# Reading a minibinder interface on a SnoaL-like protein

The binder covered a stretch of β-sheet on a SnoaL-like protein from *Saccharothrix coeruleofusca*. Glycines and alanines left the middle of this surface low, with larger side chains, several of them charged, around the rim. All structures and mutational effects described here were computed, and none was measured.

Target sequence: MSLRMWTLREYSVATPVRLPRPRVEDASPVLLDPRRLLSAVVEAVDGRRSLGQLRAVLRGPALEEVGRLFSPGVGVRLGTVRLCWVSNGVAEIGGTVRQRSRVRGLAARVELVEGAWRCTRFQLLP

Starting binder, a helical protein of 65 residues: MSRNWSEKAFLPRLAALELILDGAVDIEEAVDEVRDELTEEEQEDLREEAEERLREKREREERER

This is the structural model for those sequences.
């Protein structure tokens, strides 16, 4: 399953102030599927996916944060996802998580590292 | 509208905005959730951005009725 190239029209942009417009020939940009990526992370927080499966996707601070948030059996599910394209190779993603009747705010930073998108920071509000 | 956000504040700001736009909490509740990670100036900028985004959302919903 390949990550899909996403555009500003498909996802609301929260802070586009740092987005330079790419106009040169594409060097085959790697596609990012923010919903699929965050769904996997939220599944790991909820214990429905092994954190080991995400070691290739999560980098240091984000991996530590997901491990700290680990709360199996609570039933957290990804809600909305909105994407901000901040610069070449860096994106910031906002969204929500639903936990029974609660809605929790969520944000992540993803970076293109060695040809793959990796989540380098992750935050889920209490 | 200020764009002088510290690197520490980018994610908390986005997370708070998503809560507000979902309607789960009001602006002050969302700001309280992230207060420790934002300066006072950043908190005020967040309030202003949230008010603008809610206004835009309300206007869009009225056009789609």

The binder's first helix lay across the sheet, from near the target's Glu92 and Arg121 to its Val103, while the second reached the target's Gln123 and Leu125. Each candidate was made from the best design so far and compared with it. All mutations were in the binder.

## 1. p.Leu19Lys

Leu19, in the first helix, rested on the target's Val103, Arg104 and Gly105. With lysine there, the target was predicted to find the binder a looser partner. The binder shifted, and Lys19 lost Val103 while hydrogen-bonding to the backbone of target Pro126. Neither that bond nor a new salt bridge from binder Asp22 to target Arg98 seemed to repay the lost hydrophobic packing.

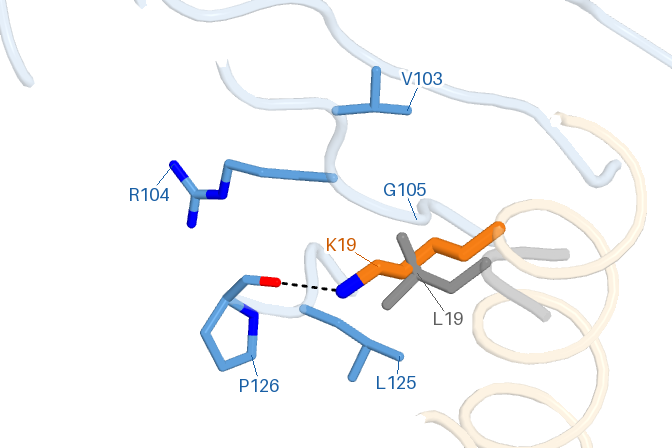
p.Leu19Lys near Val103, Arg104, Gly105 and Pro126, with the old side chain gray, the new one orange and target residues blue. Each close-up shows one of several predicted models, with close polar atoms joined by dashes; a bond that most other predictions lack is treated as absent in the text.

## 2. p.Arg3Phe

Arg3 sat in the binder's N-terminal loop and had no consistent contact with the target. This candidate came out level with the best design so far in the predictions. Although the pose moved, Phe3 found no lasting partner either, which probably explains the indifference.

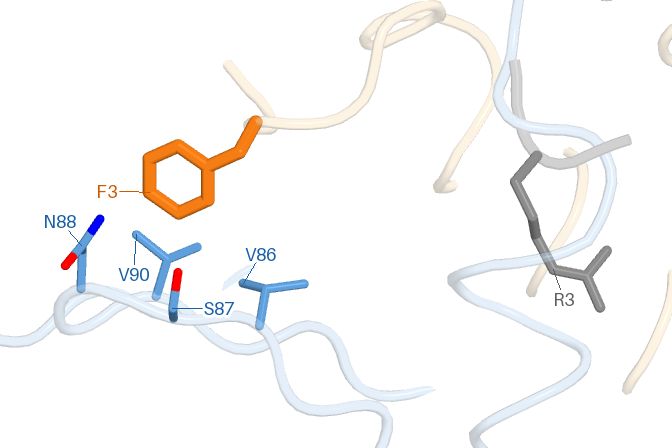
p.Arg3Phe with target Val86, Ser87, Asn88 and Val90, the old binder superimposed on the new pose.

## 3. p.Leu19Ala

This mutation shortened the leucine covering target Val103, Arg104 and Gly105 to a methyl group. Predicted affinity slipped. The binder shifted and Ala19 only grazed Gly105, suggesting that the position needed reach as well as nonpolar character.

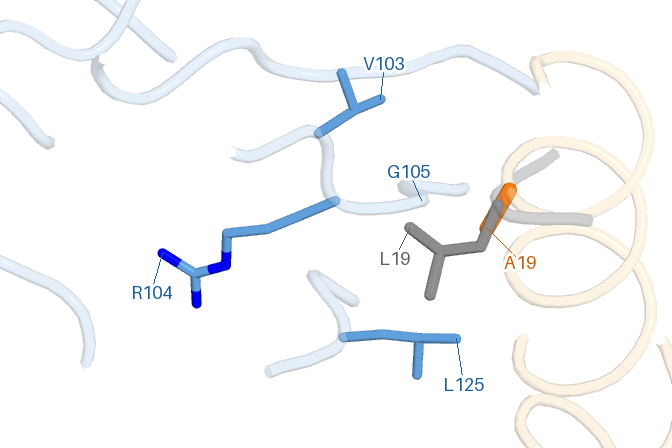
p.Leu19Ala beside target Val103, Arg104, Gly105 and Leu125.

## 4. p.Pro12Ala

Pro12, in the first helix, lay against target Gln123. For modelled binding, alanine was detrimental. Its backbone hydrogen-bonded to Gln123, but the binder moved: Leu11 lost target Phe122, Glu37 lost its hydrogen bond to Gln123, and Glu7 met target Arg121 while nearing the like-charged Glu92. The proline may have helped seat the helix, though no single contact clearly accounted for the loss.

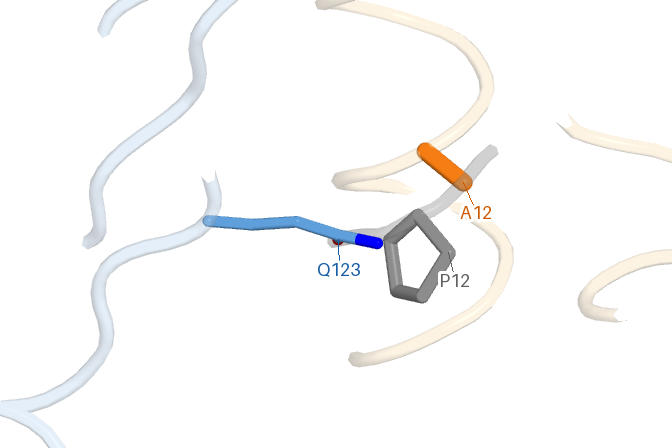
p.Pro12Ala next to target Gln123.

## 5. p.Ala15Val

Ala15 pointed from the first helix onto the target's Gly105, Leu106 and Leu125. With valine, the binder was predicted to grip far worse, and no reliable complex emerged. The helix probably lay too close to the sheet here to admit a branched side chain.

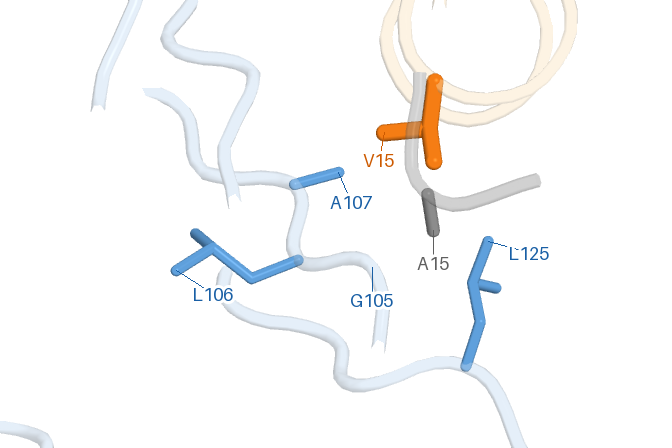
p.Ala15Val among target Gly105, Leu106, Ala107 and Leu125.

## 6. p.Pro12Thr/p.Leu19Ile/p.Glu37Thr

Pro12 and the second helix's Glu37 both met target Gln123, while Leu19 covered Val103 through Gly105. The target was expected to find this candidate an essentially unchanged partner. In a shifted pose, Thr12 hydrogen-bonded to Gln123 through backbone and side chain, Ile19 kept Val103 and Arg104, and Thr37 made no regular contact. Binder Leu11 and Leu14 lost some packing, while Asp22 paired with target Arg98. Gains and losses may have cancelled.

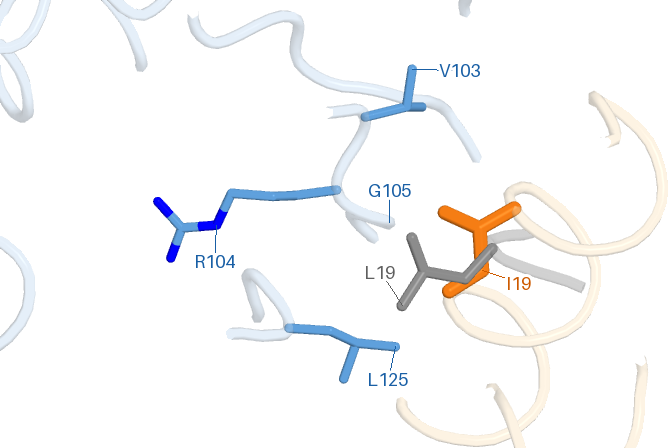
p.Leu19Ile, one of this candidate's mutations, beside target Val103, Arg104, Gly105 and Leu125.

## 7. p.Phe10Trp/p.Glu18Arg/p.Glu33Asp

In the first helix, Phe10 leaned on target Glu92, and Glu18 lay over Gly94 and Gly95 in a salt bridge with Arg82. Glu33, in the second, brushed target Leu125 and Pro126. The candidate came out far behind in the predictions, without a credible docking position. Placing an arginine beside Arg82 was a plausible cause, but the other mutations could have contributed.

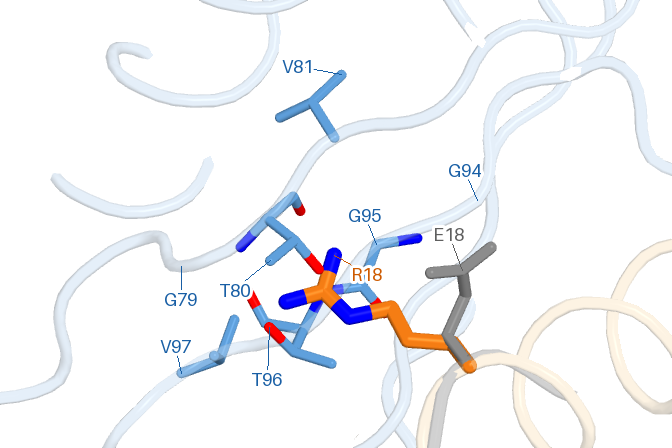
p.Glu18Arg near target Thr80, Gly94, Gly95 and Thr96, the variant superimposed on the earlier pose.

## 8. p.Leu19Ser

Serine replaced the leucine lying over target Val103, Arg104 and Gly105. Computed affinity fell sharply, and the binder could not be placed with confidence. Being both short and polar, serine presumably combined the drawbacks of alanine and lysine.

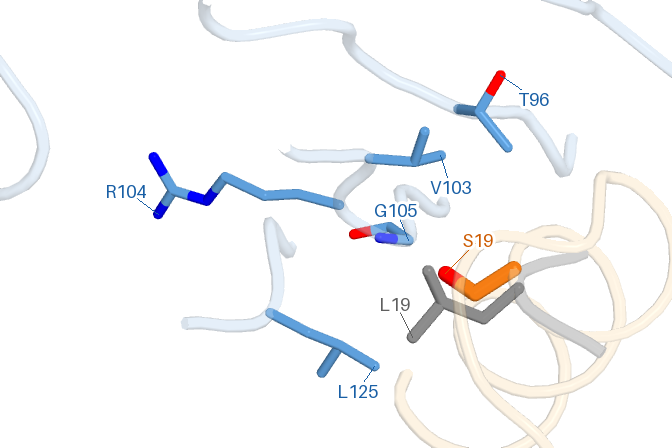
p.Leu19Ser by target Val103, Arg104 and Gly105, the variant overlaid on the earlier pose.

## 9. p.Glu33Ile

Glu33, in the second helix, only skimmed the target's Leu125 and Pro126. Isoleucine was beneficial for predicted binding, and this candidate became the best design so far. Ile33 packed against Leu125, and binder Asp22 gained a salt bridge to target Arg98. Exchanging a carboxylate for hydrocarbon probably helped bury that leucine, which binder Ala15 and Val34 already bordered.

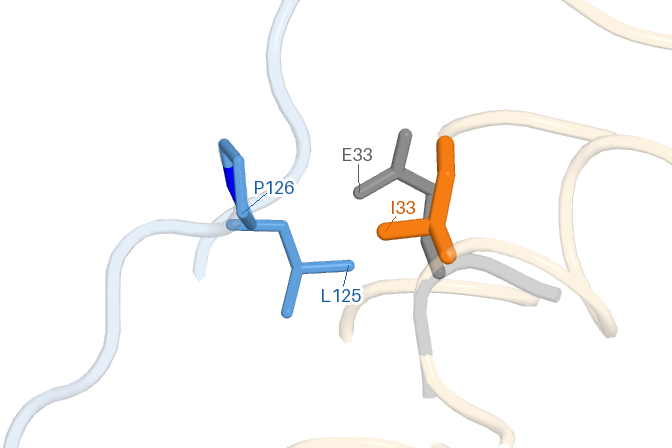
p.Glu33Ile next to target Leu125 and Pro126.

## 10. p.Phe10Met/p.Glu18Gln/p.Glu51Arg

Phe10 rested on target Glu92, Glu18 paired with Arg82 above Gly94 and Gly95, and Glu51, in the third helix, had no stable target contact. With these mutations, the binder was predicted to grip better, and all were carried forward alongside Ile33.

Met10 only grazed Glu92 and Arg109, and Arg51 stayed uninvolved. Gln18 gave up the salt bridge but hydrogen-bonded to target Thr80 and extended its packing to Thr96. Binder Asp22 traded Arg98 for Thr80, and Glu7 paired with target Arg121, while the Leu14 contact with target Cys84 and the Glu37 bond to Gln123 disappeared. A neutral amide may have suited the partly covered sheet, but the credit could not be assigned to one mutation.

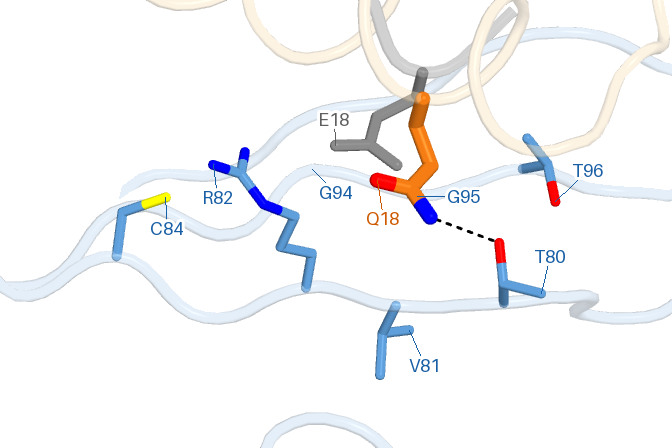
p.Glu18Gln among target Thr80, Arg82, Gly94, Gly95 and Thr96.

## 11. p.Leu11Asn

Leu11, in the first helix, nestled among target Ala107, Ala108, Arg121, Phe122 and Gln123. With asparagine, the target was predicted to find the binder a far looser partner, and no dependable pose remained. A shorter, polar side chain probably could not fill this hollow or offset the cost of shedding its water.

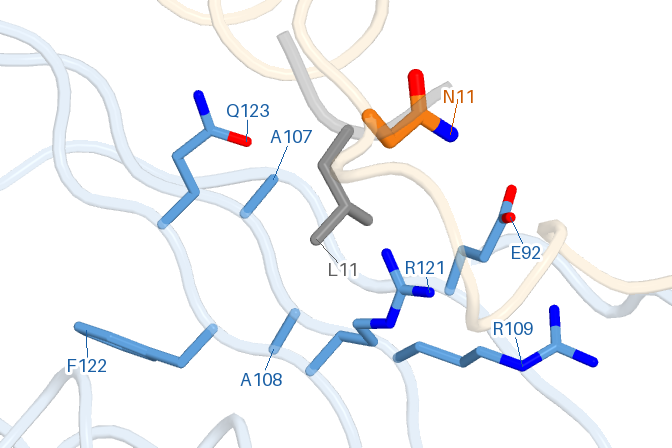
p.Leu11Asn near target Ala107, Ala108 and Arg121 through Gln123, the variant overlaid on the earlier pose.

## 12. p.Leu21Trp

Leu21, late in the first helix, made glancing contact with target Arg82. The tryptophan candidate came out level in the predictions and was not kept. Trp21 packed on Arg82 and binder Gln18 gained a hydrogen bond to it, but Asp22 lost its packing on target Thr96. The extra bulk at this edge apparently brought no net benefit.

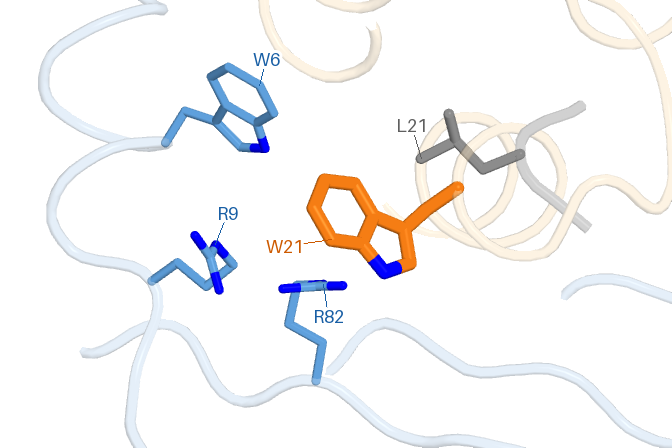
p.Leu21Trp with target Trp6, Arg9 and Arg82.

## 13. p.Ala15Met/p.Asp22Asn/p.Ile33Glu

Ala15 sat against target Gly105, Leu106 and Leu125, Asp22 hydrogen-bonded to Thr80 and Thr96, and Ile33 covered Leu125. Predicted affinity dropped steeply, with no trustworthy complex. Methionine probably crowded the spot where valine had already been costly, and restoring Glu33 reversed an earlier gain. The contribution of Asn22 could not be separated out.

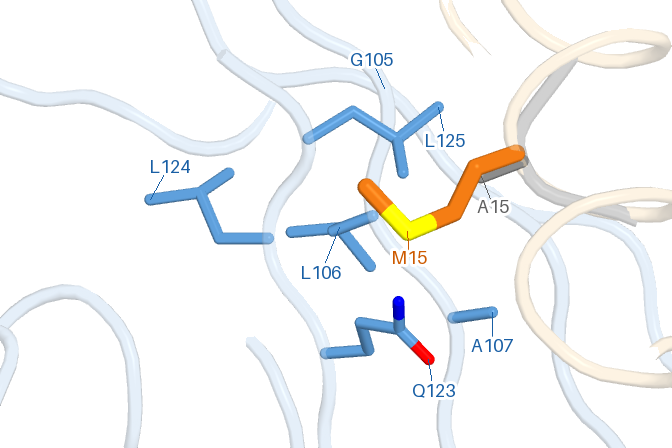
p.Ala15Met near target Gly105, Leu106 and Leu125, the variant superimposed on the earlier pose.

## 14. p.Leu11Glu

This mutation put a carboxylate in place of the leucine lodged between target Ala107, Ala108 and Arg121 through Gln123. It was strongly detrimental to modelled binding, leaving the binder without a convincing pose. Despite the nearby Arg121, the result agreed with asparagine in suggesting a need for a nonpolar occupant.

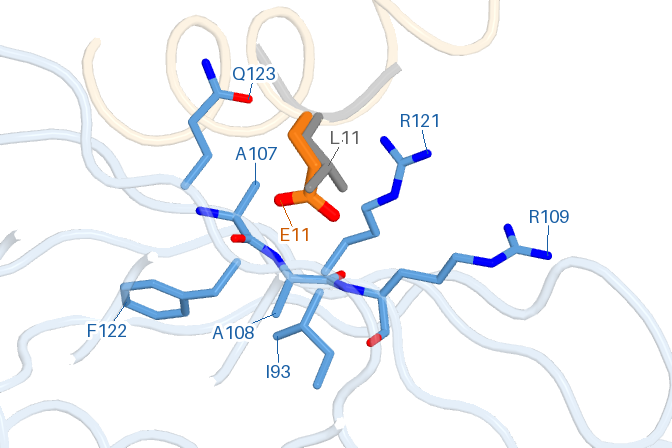
p.Leu11Glu near target Ala107, Arg109, Arg121 and Phe122, the variant overlaid on the earlier pose.

## 15. p.Leu19Ile

Leu19, still on target Val103, Arg104 and Gly105, now became isoleucine with no accompanying mutation. The binder was predicted to grip about the same, and leucine stayed. Ile19 held Val103 and Arg104, although binder Gln18 and Asp22 lost their hydrogen bonds to target Thr80. Hydrophobic bulk reaching Val103 seemed to matter more than its exact branching.

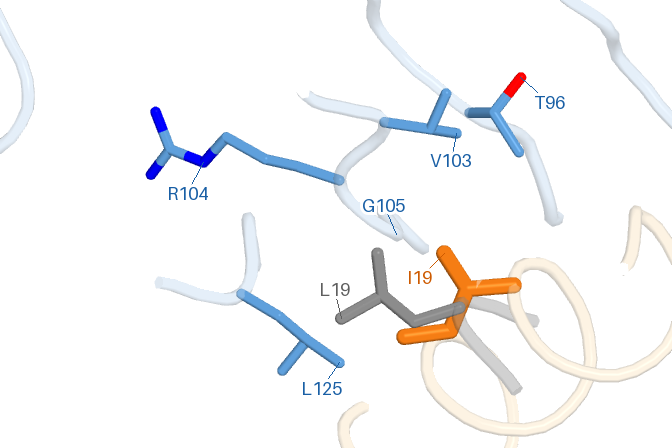
p.Leu19Ile beside target Thr96, Val103, Arg104 and Gly105.

## 16. p.Arg13Pro

Arg13, within the first helix, had only a marginal contact with target Glu92. With proline, the target was expected to find the binder a much looser partner. Pro13 made no persistent contact, and the pose shifted, bringing binder Trp5 and Met10 onto target Arg4. So slight a lost contact hardly explained the drop. More likely, a second proline directly after Pro12 distorted the binding helix.

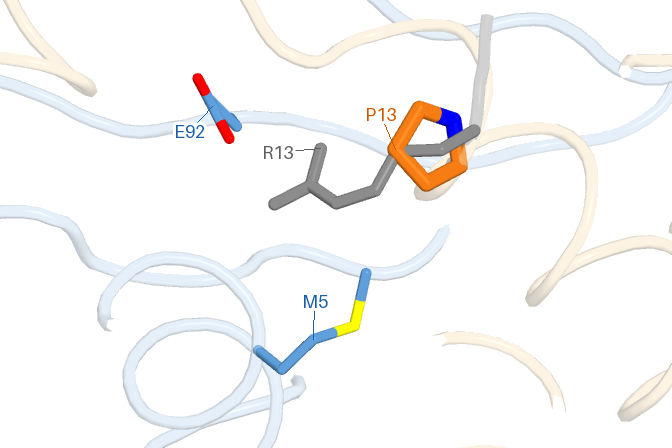
p.Arg13Pro with target Met5 and Glu92.

## 17. p.Arg53Leu

Arg53, in the third helix, held its positive charge close to target Arg82. The leucine candidate came out ahead in the predictions and became the best design so far. Leu53 scarcely touched Arg82, while binder Gln18 gained a hydrogen bond to it. That bond had also appeared with Trp21 without a net gain, so relief of charge repulsion seemed the likelier explanation.

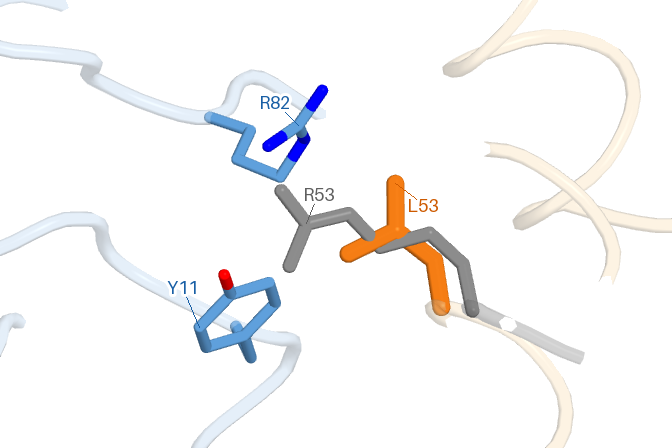
p.Arg53Leu near target Tyr11 and Arg82.

## 18. p.Leu14Lys

Leu14, on the target-facing side of the first helix, packed against target Glu92. With lysine, predicted affinity plunged and no well-defined complex formed. A salt bridge might look available, but the charge would probably have been trapped between helix and sheet, not far from target Arg82.

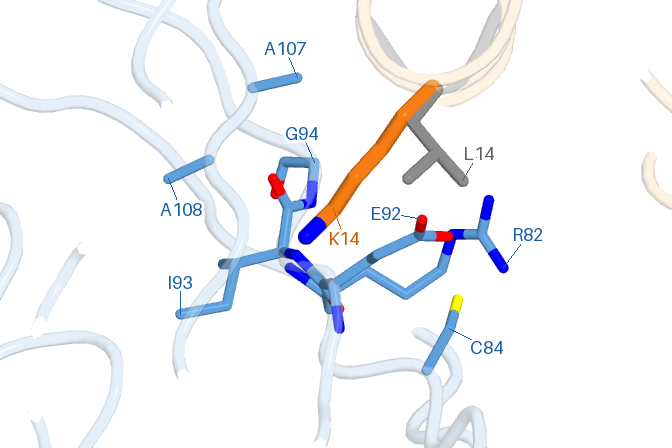
p.Leu14Lys near target Arg82, Cys84, Glu92 and Gly94, the variant superimposed on the earlier pose.

## 19. p.Leu11Pro/p.Val34Phe/p.Leu53Phe

Leu11 filled the hollow by target Ala107 and Phe122, Val34 in the second helix touched Leu125, and Leu53 grazed Arg82. With these mutations, the binder was predicted to grip far worse and had no reliable placement. Proline could have both emptied the hollow and disturbed the helix, but neither phenylalanine was tested alone.

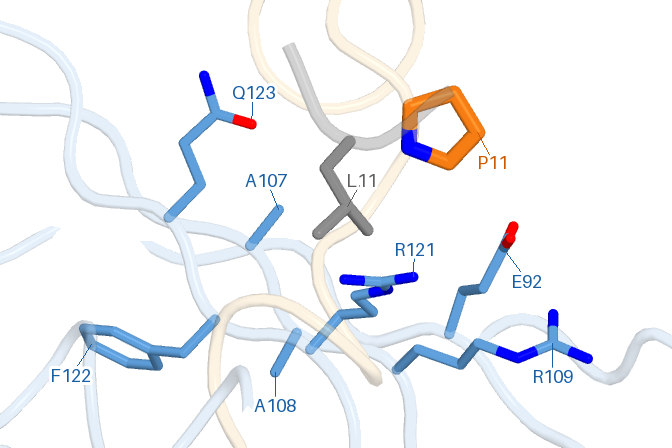
p.Leu11Pro near target Ala107, Ala108, Arg121 and Phe122, the variant overlaid on the earlier pose.

## The final design

The best design overall was candidate 17, carrying p.Phe10Met/p.Glu18Gln/p.Glu33Ile/p.Glu51Arg/p.Arg53Leu. Its predicted binding was far better than that of the starting binder, and its interface was modelled with confidence.

Final sequence: MSRNWSEKAMLPRLAALQLILDGAVDIEEAVDIVRDELTEEEQEDLREEARELLREKREREERER

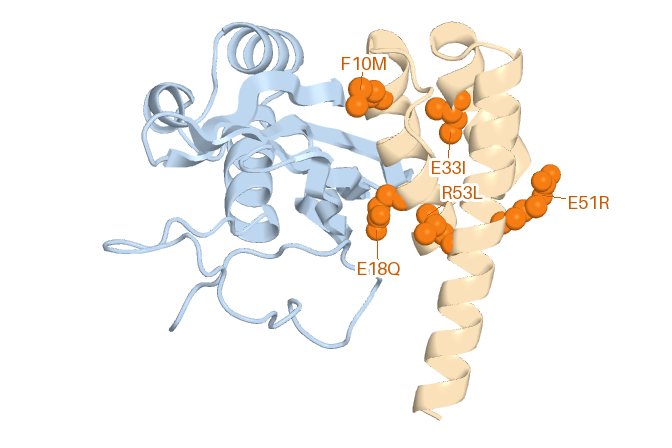
The final complex, with the target pale blue, the binder pale orange and the side chains that differ from the start as orange spheres.

## What this target wants from a binder

The predictions favored an undistorted helix lying close against the sheet with a nonpolar underside. That meant leucine at binder position 11, in the hollow by target Ala107 and Phe122, and at 14, against Glu92. Position 15 favored a side chain as small as alanine over target Gly105, and position 19 a leucine or isoleucine reaching Val103. Pro12 was preferred to alanine beside target Gln123.

Around that core, the predictions favored hydrophobic cover for target Leu125, supplied by binder Ile33 and Val34, and an uncharged residue at position 53 near target Arg82. Binder Gln18 and Asp22 provided hydrogen bonds around target Thr80, Arg82 and Thr96, although their separate worth was not established.

The changes to avoid, by the same predictions, were polar or charged side chains at 11, 14 and 19, a short one at 19, extra bulk at 15, proline at 13 and positive charge near target Arg82. Aromatic residues at the peripheral positions 3 and 21 brought no predicted gain.